# Reading a minibinder interface on 2-hydroxychromene-2-carboxylate isomerase

An arginine stands out at this site on 2-hydroxychromene-2-carboxylate isomerase from Pseudomonadota, where it hydrogen-bonds to the backbone at the tail of a 65-residue minibinder. All structures and binding outcomes here are computed, not measured.

Target sequence: MNEPVIDWYFDFISPFAYLQWHRLRHEAPQLALNPKPVLFAGLLSHWDNKGPAEITPKRSWTYAHCLWLARRYDIPMQLPAAHPFNPLPLLRLSLALGATDDVVDRLFNYVWRDGRLPSDESAWQDLLDELLVEAADINADTVKQMLHRNCEQAIEAGVFGVPTAVVGGELFWGVDATDMLLAYLADDPFFRSEAYALAHQLPAAVHRK

Starting binder: SVKEGTILLLEIILEFIDKDPTFASKNGITKEGIEKILEAVKNDEIPAEELKELFKELMEFVLKN

That arginine is the target's Arg92. The binder's first helix lies against the target's Ala41, Asn86 and Leu88, while its fourth runs from the target's Leu44 and Ser45 past Leu39 to Leu147 and His148. Each variant is made from, and compared with, the parent, meaning the best design up to that point.

## 1. E15L and K52D

Are E15L and K52D predicted to bring about stronger binding than the parent's?

Result: No, predicted binding weakens greatly, and the variant is discarded. In the parent, the binder's Glu15 hydrogen-bonds to the target's Asn86, which a leucine side chain cannot do. Lys52, on the fourth helix, only grazes the target's Asp48, but aspartate there could repel it. The variant has no reliable modelled position on the target, and either replacement could be responsible.

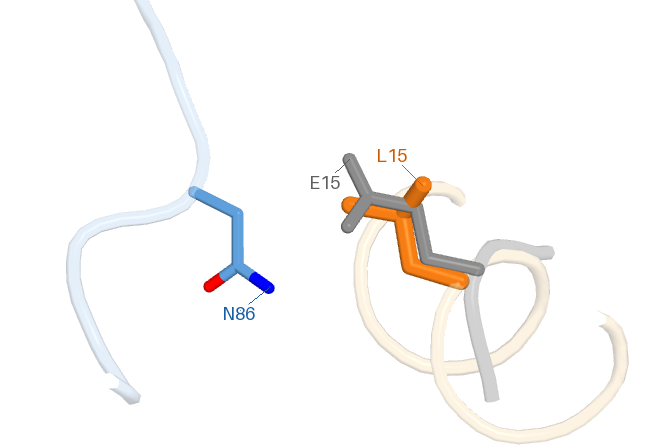
E15L beside the target's Asn86, with the old side chain gray, the new one orange and target residues blue. The close-ups each come from a single predicted structure, whose polar contacts are dashed; the discussion ignores those that don't recur across predictions.

## 2. L63R

Were the binder to carry L63R, how would it fare relative to the parent?

Result: Likely far worse, so the parent stays. The binder's Leu63, late in the fourth helix, rests against the target's Leu39, Leu147 and His148, and its backbone hydrogen-bonds to Arg92. With arginine, no dependable complex emerges. A long, charged side chain probably suits this largely nonpolar patch poorly.

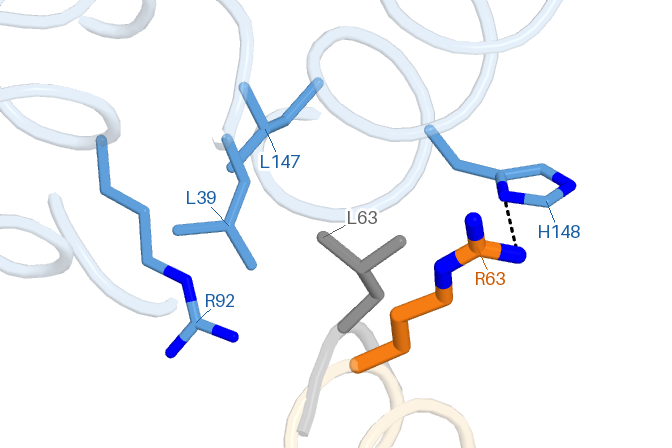
L63R with the target's Leu39, Arg92, Leu147 and His148.

## 3. S1L and N65D

Is this binder improved by S1L and N65D?

Result: It appears not; predicted binding worsens sharply, and neither is kept. The binder's first residue, Ser1, brushes the target's Leu44 and Glu54, while its last, Asn65, makes backbone hydrogen bonds to the target's Arg92 and Lys144. Aspartate might seem a good partner for those positive charges, yet the variant cannot be placed with confidence. The contacts do not explain why.

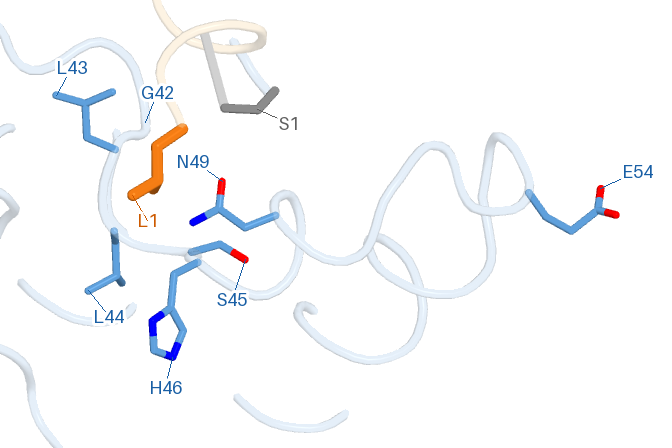
S1L with nearby target residues, including Leu44, Ser45 and Glu54.

## 4. K56T and N65K

With K56T and N65K, is the binder expected to become less sticky toward the target?

Result: No, it is predicted to be about equally sticky, and the parent is retained. The binder's Lys56 hardly reaches the target's Ser45, and Thr56 has no consistent contact. Lys65 keeps the bonds to the target's Arg92 and Lys144, plausibly because they use its backbone. The binder's Leu63 also picks up the target's Cys151, with no evident net benefit.

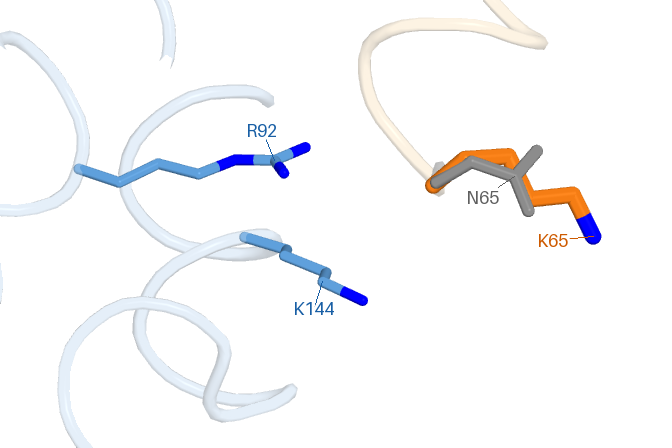
N65K beside the target's Arg92 and Lys144.

## 5. M59F

Does M59F bring about stronger modelled binding than the parent's?

Result: Yes, stronger binding is predicted, and this variant becomes the parent. The binder's Met59, in the fourth helix, lies on the target's Leu39 and Gly42. Phe59 keeps those contacts and extends to Cys151. Glycine has no side chain, so it probably leaves room that a broad, flat ring fills better than a slender methionine.

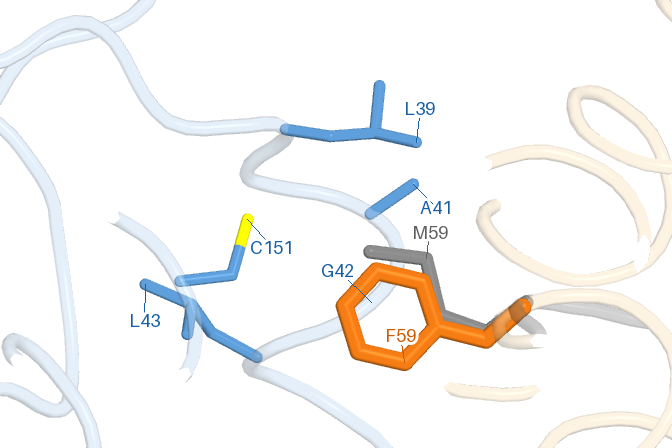
M59F among the target's Leu39, Gly42, Leu43 and Cys151.

## 6. F59L

How would a binder carrying F59L fare against the target, relative to the parent?

Result: Likely worse, so Phe59 stays. The binder's Leu59 still meets the target's Gly42 but loses Leu39 and Cys151. Being hydrophobic seems insufficient here: the side chain also needs the reach to span the patch.

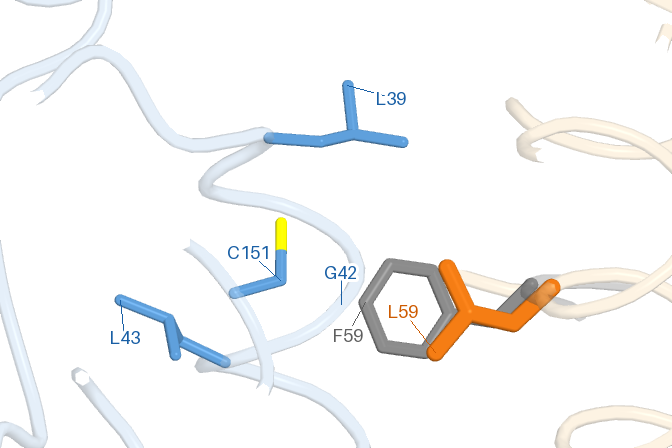
F59L with the target's Leu39, Gly42, Leu43 and Cys151.

## 7. E15R and L63R

Do E15R and L63R improve this binder?

Result: It appears not; modelled binding is much poorer, and the pair is dropped. The replacements remove the glutamate that bonds to the target's Asn86 and the leucine that sits against its Leu39, Leu147 and His148. No trustworthy arrangement is found. L63R alone was enough for a large setback in variant 2, so little can be concluded about E15R.

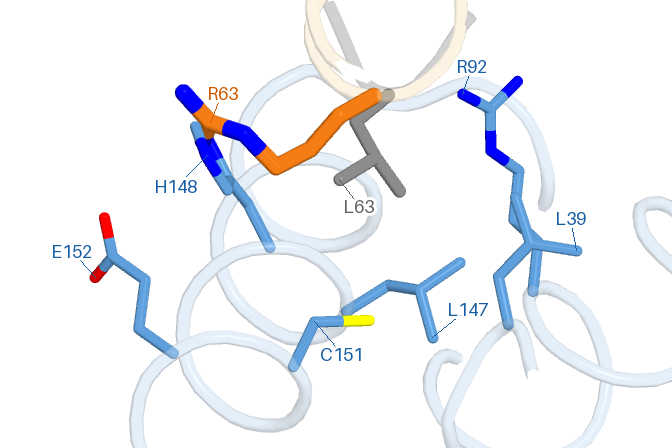
L63R near the target's Leu39, Arg92, Leu147 and His148, with the variant laid onto the earlier design's pose.

## 8. L63F

Does the L63F variant become less sticky toward the target in the prediction?

Result: Yes, it is predicted to be far less sticky, and Leu63 remains. The binder's Phe63 keeps leucine's nonpolar contacts and adds the target's Cys151. However, the backbone at binder positions 63 and 65 no longer bonds to the target's Arg92, and Phe59 loses the target's Leu39. The larger ring may crowd its neighbour and shift the tail.

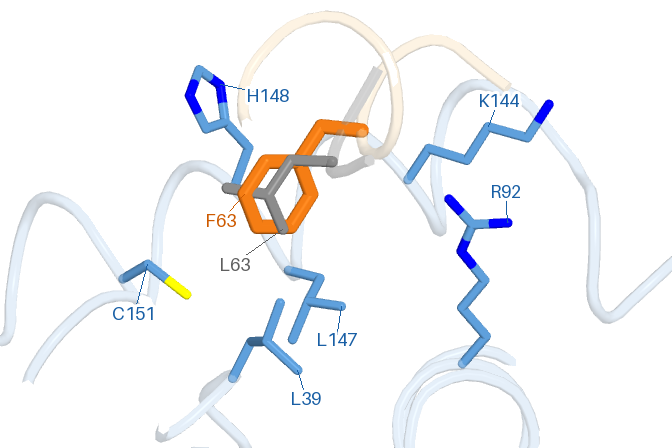
L63F among the target's Leu39, Arg92, Leu147, His148 and Cys151.

## 9. I12R and L63Y

Should I12R and L63Y bring about stronger predicted binding?

Result: No, computed binding falls steeply, and the parent stands. The binder's Ile12, on the first helix, lies against the target's Asn86, and arginine puts a charge in its place. Tyrosine at binder position 63 is bulkier even than phenylalanine, so crowding is plausible. With the variant's placement uncertain, the blame cannot be divided.

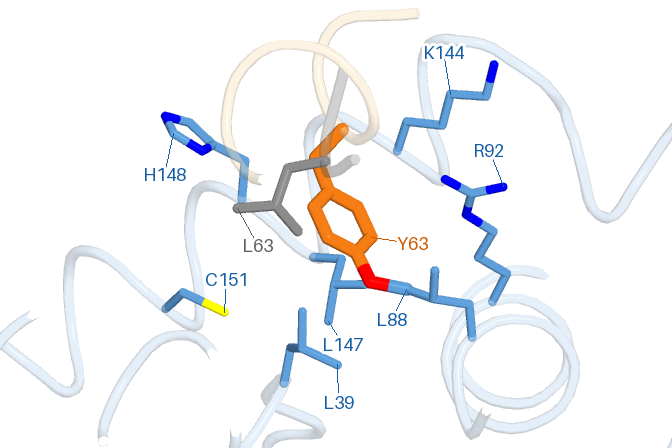
L63Y with the target's Leu39, Arg92, Leu147, His148 and Cys151.

## 10. G5F and K52Y

Were the binder to carry G5F and K52Y, how would it compare with the parent?

Result: Likely much worse, so neither is carried forward. The binder's Gly5, in the first helix, scarcely meets the target's Ala41, whereas Phe5 presses on Phe40 and Ala41. Tyr52 gives up lysine's faint contact with the target's Asp48 and finds no lasting partner. These contacts leave the size of the decline unexplained.

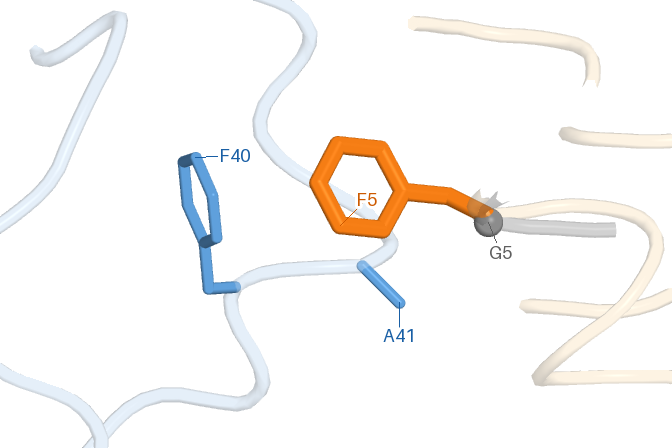
G5F beside the target's Phe40 and Ala41.

## 11. N65T

Is this binder improved by N65T?

Result: It appears not; predicted binding worsens, and Asn65 is kept. The backbone of the binder's Thr65 still bonds to the target's Lys144 but no longer to Arg92. The side chain may influence how the tail lies, and so whether its backbone reaches the arginine.

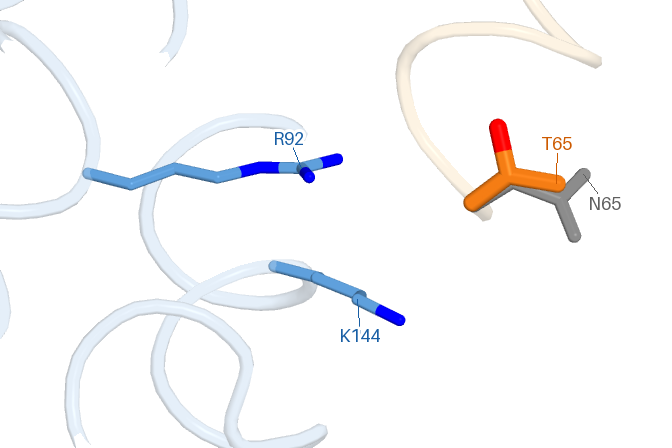
N65T beside the target's Arg92 and Lys144.

## 12. N65W

With N65W, is the binder predicted to become less sticky?

Result: Yes, less sticky in the model, so the parent is unchanged. Like threonine, tryptophan at the binder's last position keeps the backbone bond to the target's Lys144 and loses Arg92. Two very different side chains share this loss, while Lys65 in variant 4 preserved the bond, which suggests that the link to Arg92 matters.

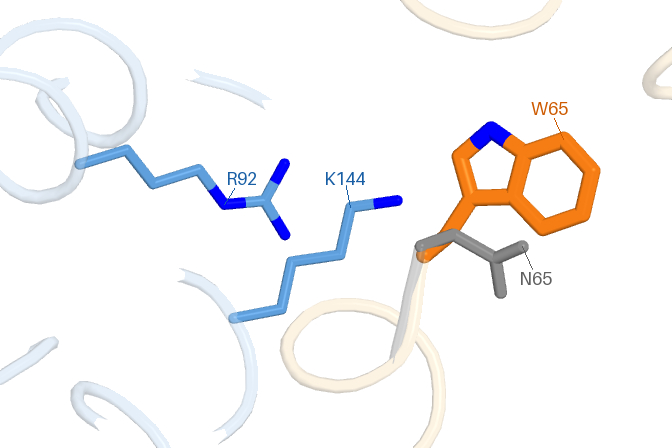
N65W beside the target's Arg92 and Lys144.

## 13. L8M and V62D

Do L8M and V62D lead to stronger computed binding than the parent's?

Result: No, much weaker binding is predicted, and the variant is set aside. The binder's Leu8, on the first helix, skims the target's Ile13, Ala41 and the stretch from Phe85 to Pro87. Its Val62 makes a backbone bond to the target's Arg92. Aspartate favors helices poorly and might unsettle that end of the binder, but the variant has no convincing docked structure and neither replacement is tested alone.

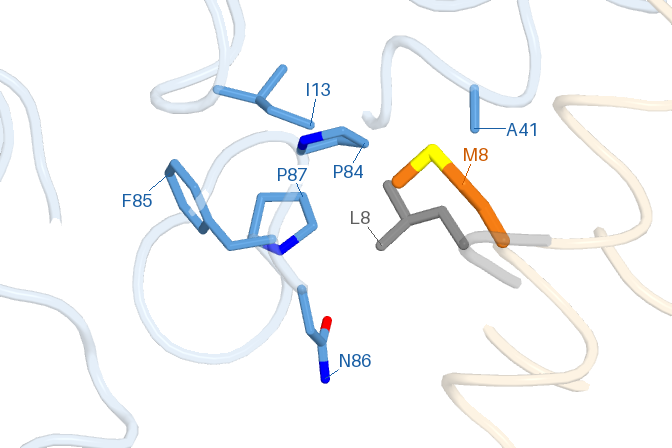
L8M near the target's Ile13, Ala41, Phe85, Asn86 and Pro87.

## 14. V2I and F55H

With V2I and F55H, how would the binder fare relative to the parent?

Result: Likely far better, and this variant becomes the parent. The binder's Val2 only grazes the target's Leu44 and Asp48, while the larger Ile2 settles against Leu44, Ser45 and Asn49. On the fourth helix, Phe55 covers the target's Ala41, Gly42, Leu44 and Ser45. His55 still lies on the last three and hydrogen-bonds to Ser45 and the backbone of Ala41.

The binder's Leu8 also closes onto the target's Ala41, and its Lys52 and Lys56 onto Ser45. A polar ring plausibly suits a surface that offers a hydroxyl and exposed backbone, but the credit belongs to the pair.

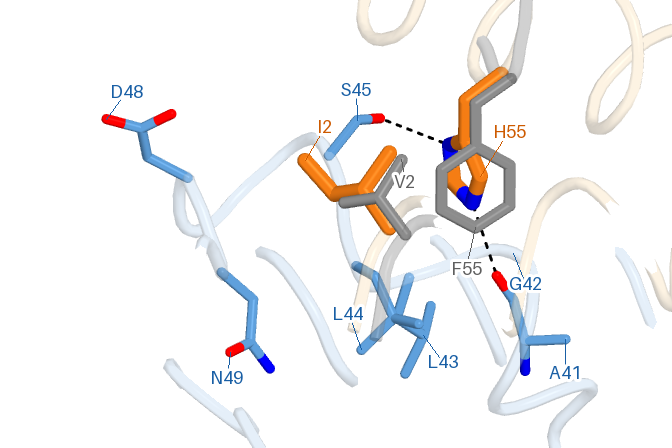
F55H and V2I with the target's Ala41, Gly42, Leu44, Ser45 and Asn49.

## 15. F16I and F59Y

Is the binder improved by F16I and F59Y?

Result: It appears not; predicted binding drops markedly, and both phenylalanines stay. The binder's Phe16, on the first helix, rests on the target's Leu88, a contact Ile16 cannot hold. Tyr59 keeps the target's Gly42 and Cys151 and hydrogen-bonds to Glu152, but loses Leu39 and Leu43. The binder's Glu60 also ends up near the like-charged Glu152. Lost packing and repulsion may outweigh the new bond and Leu63's added contacts with the target's Leu39 and Cys151.

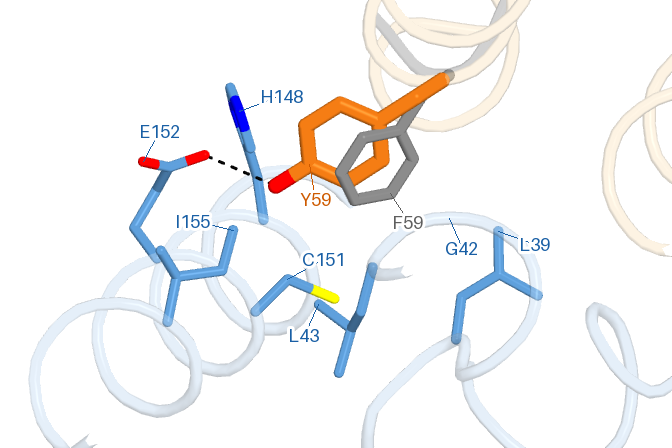
F59Y with the target's Leu39, Gly42, Leu43, Cys151 and Glu152.

## 16. L8F and L63H

With L8F and L63H, is the binder expected to become less sticky?

Result: Yes, far less sticky by prediction, so the parent holds. Where the binder's Leu8 meets the target's Ala41, Phe8 also reaches Ile13, Pro84, Phe85 and Pro87. His63 stays against the target's Leu147 and His148 but loses the backbone bond to Arg92. The binder's Ile2 slips off the target's Ser45 and Asn49, and its Glu4 loses a hydrogen bond to the backbone of the target's Glu54. Despite some new packing elsewhere, the rings may pull the binder out of its earlier fit.

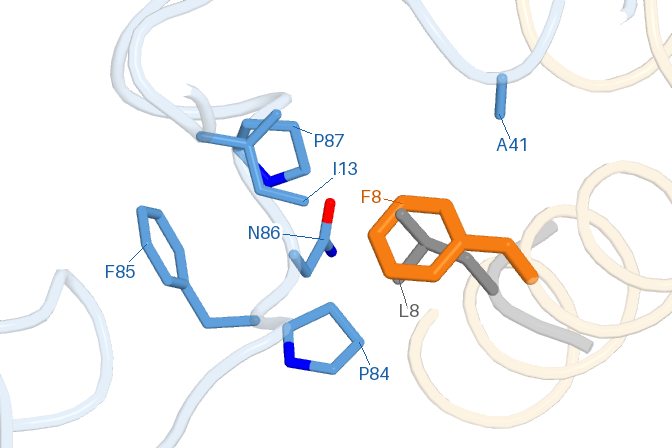
L8F among the target's Ile13, Ala41, Pro84, Phe85 and Pro87.

## 17. K64L

Is K64L predicted to bring about stronger binding than the parent's?

Result: No; modelled binding roughly matches the parent's, and Lys64 is retained. Whether lysine or leucine, this residue at the end of the binder's fourth helix makes only glancing contact with the target's Lys144. Its side chain probably contributes little.

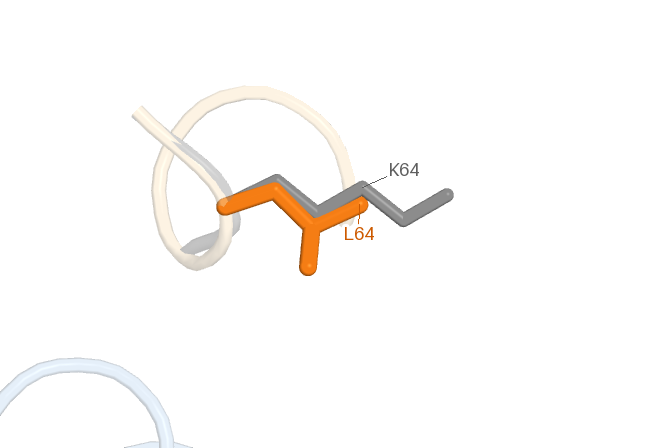
K64L, with no target residue close enough to be drawn.

## 18. L8Y and K52T

Were the binder to carry L8Y and K52T, how would it fare relative to the parent?

Result: Likely far worse, and neither is adopted. The binder's Tyr8 spreads beyond the target's Ala41 to Ile13, Pro84, Phe85 and Pro87, and hydrogen-bonds to the backbone of Phe85. The shorter Thr52 retains only a trace of lysine's contact with the target's Ser45. That loss or strain from the ring could be responsible, though the contacts do not settle it.

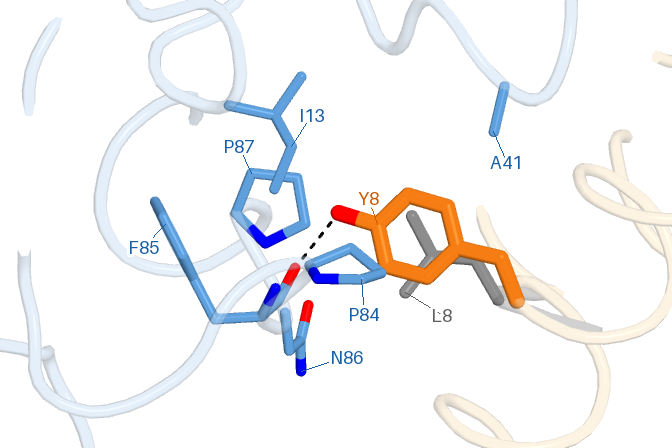
L8Y among the target's Ile13, Ala41, Pro84, Phe85 and Pro87.

## What this target wants from a binder

The best design is variant 14, which carries V2I, F55H and M59F. It is predicted to bind far better than the starting binder, and its interface is modelled with confidence.

Final binder: SIKEGTILLLEIILEFIDKDPTFASKNGITKEGIEKILEAVKNDEIPAEELKELHKELFEFVLKN

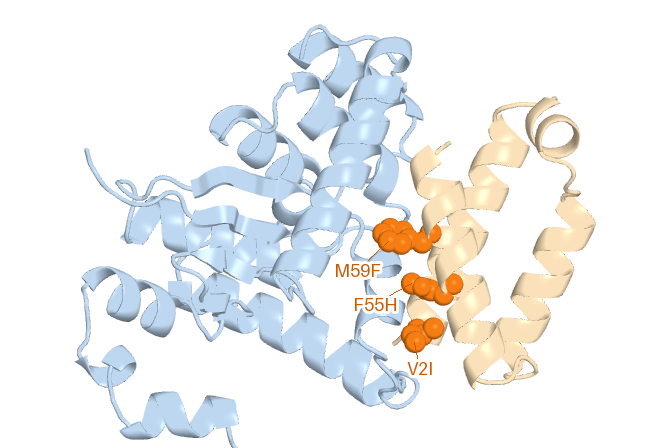
The whole final complex, with the target pale blue, the binder pale orange and the side chains that differ from the start as orange spheres.

The predictions favor a closely fitted fourth helix. Binder position 59 does best with phenylalanine, broad enough to span the target's Leu39, Gly42, Leu43 and Cys151. Position 63 does best with leucine against the target's Leu147 and His148. Around the target's Ala41 to Ser45, they favor a hydrogen-bonding histidine at binder position 55 together with a hydrophobic isoleucine at position 2.

They also favor a tail whose backbone reaches the target's Arg92 from positions 62, 63 and 65. Asparagine permits this at 65, as does lysine in the one pairing tried, while position 64 tolerates leucine. The binder's Ile12 and Glu15 at the target's Asn86, and its Phe16 at Leu88, are reasonable to preserve, although none is changed alone.

The predictions argue against arginine or phenylalanine at binder position 63, leucine at 59, and threonine or tryptophan at 65. Rings at 5 and 8, other rings at 63 and replacements of Lys52 also fare poorly, but only ever alongside another replacement. Above all, they disfavor gaining contacts at the cost of the existing packing and the backbone bonds to Arg92.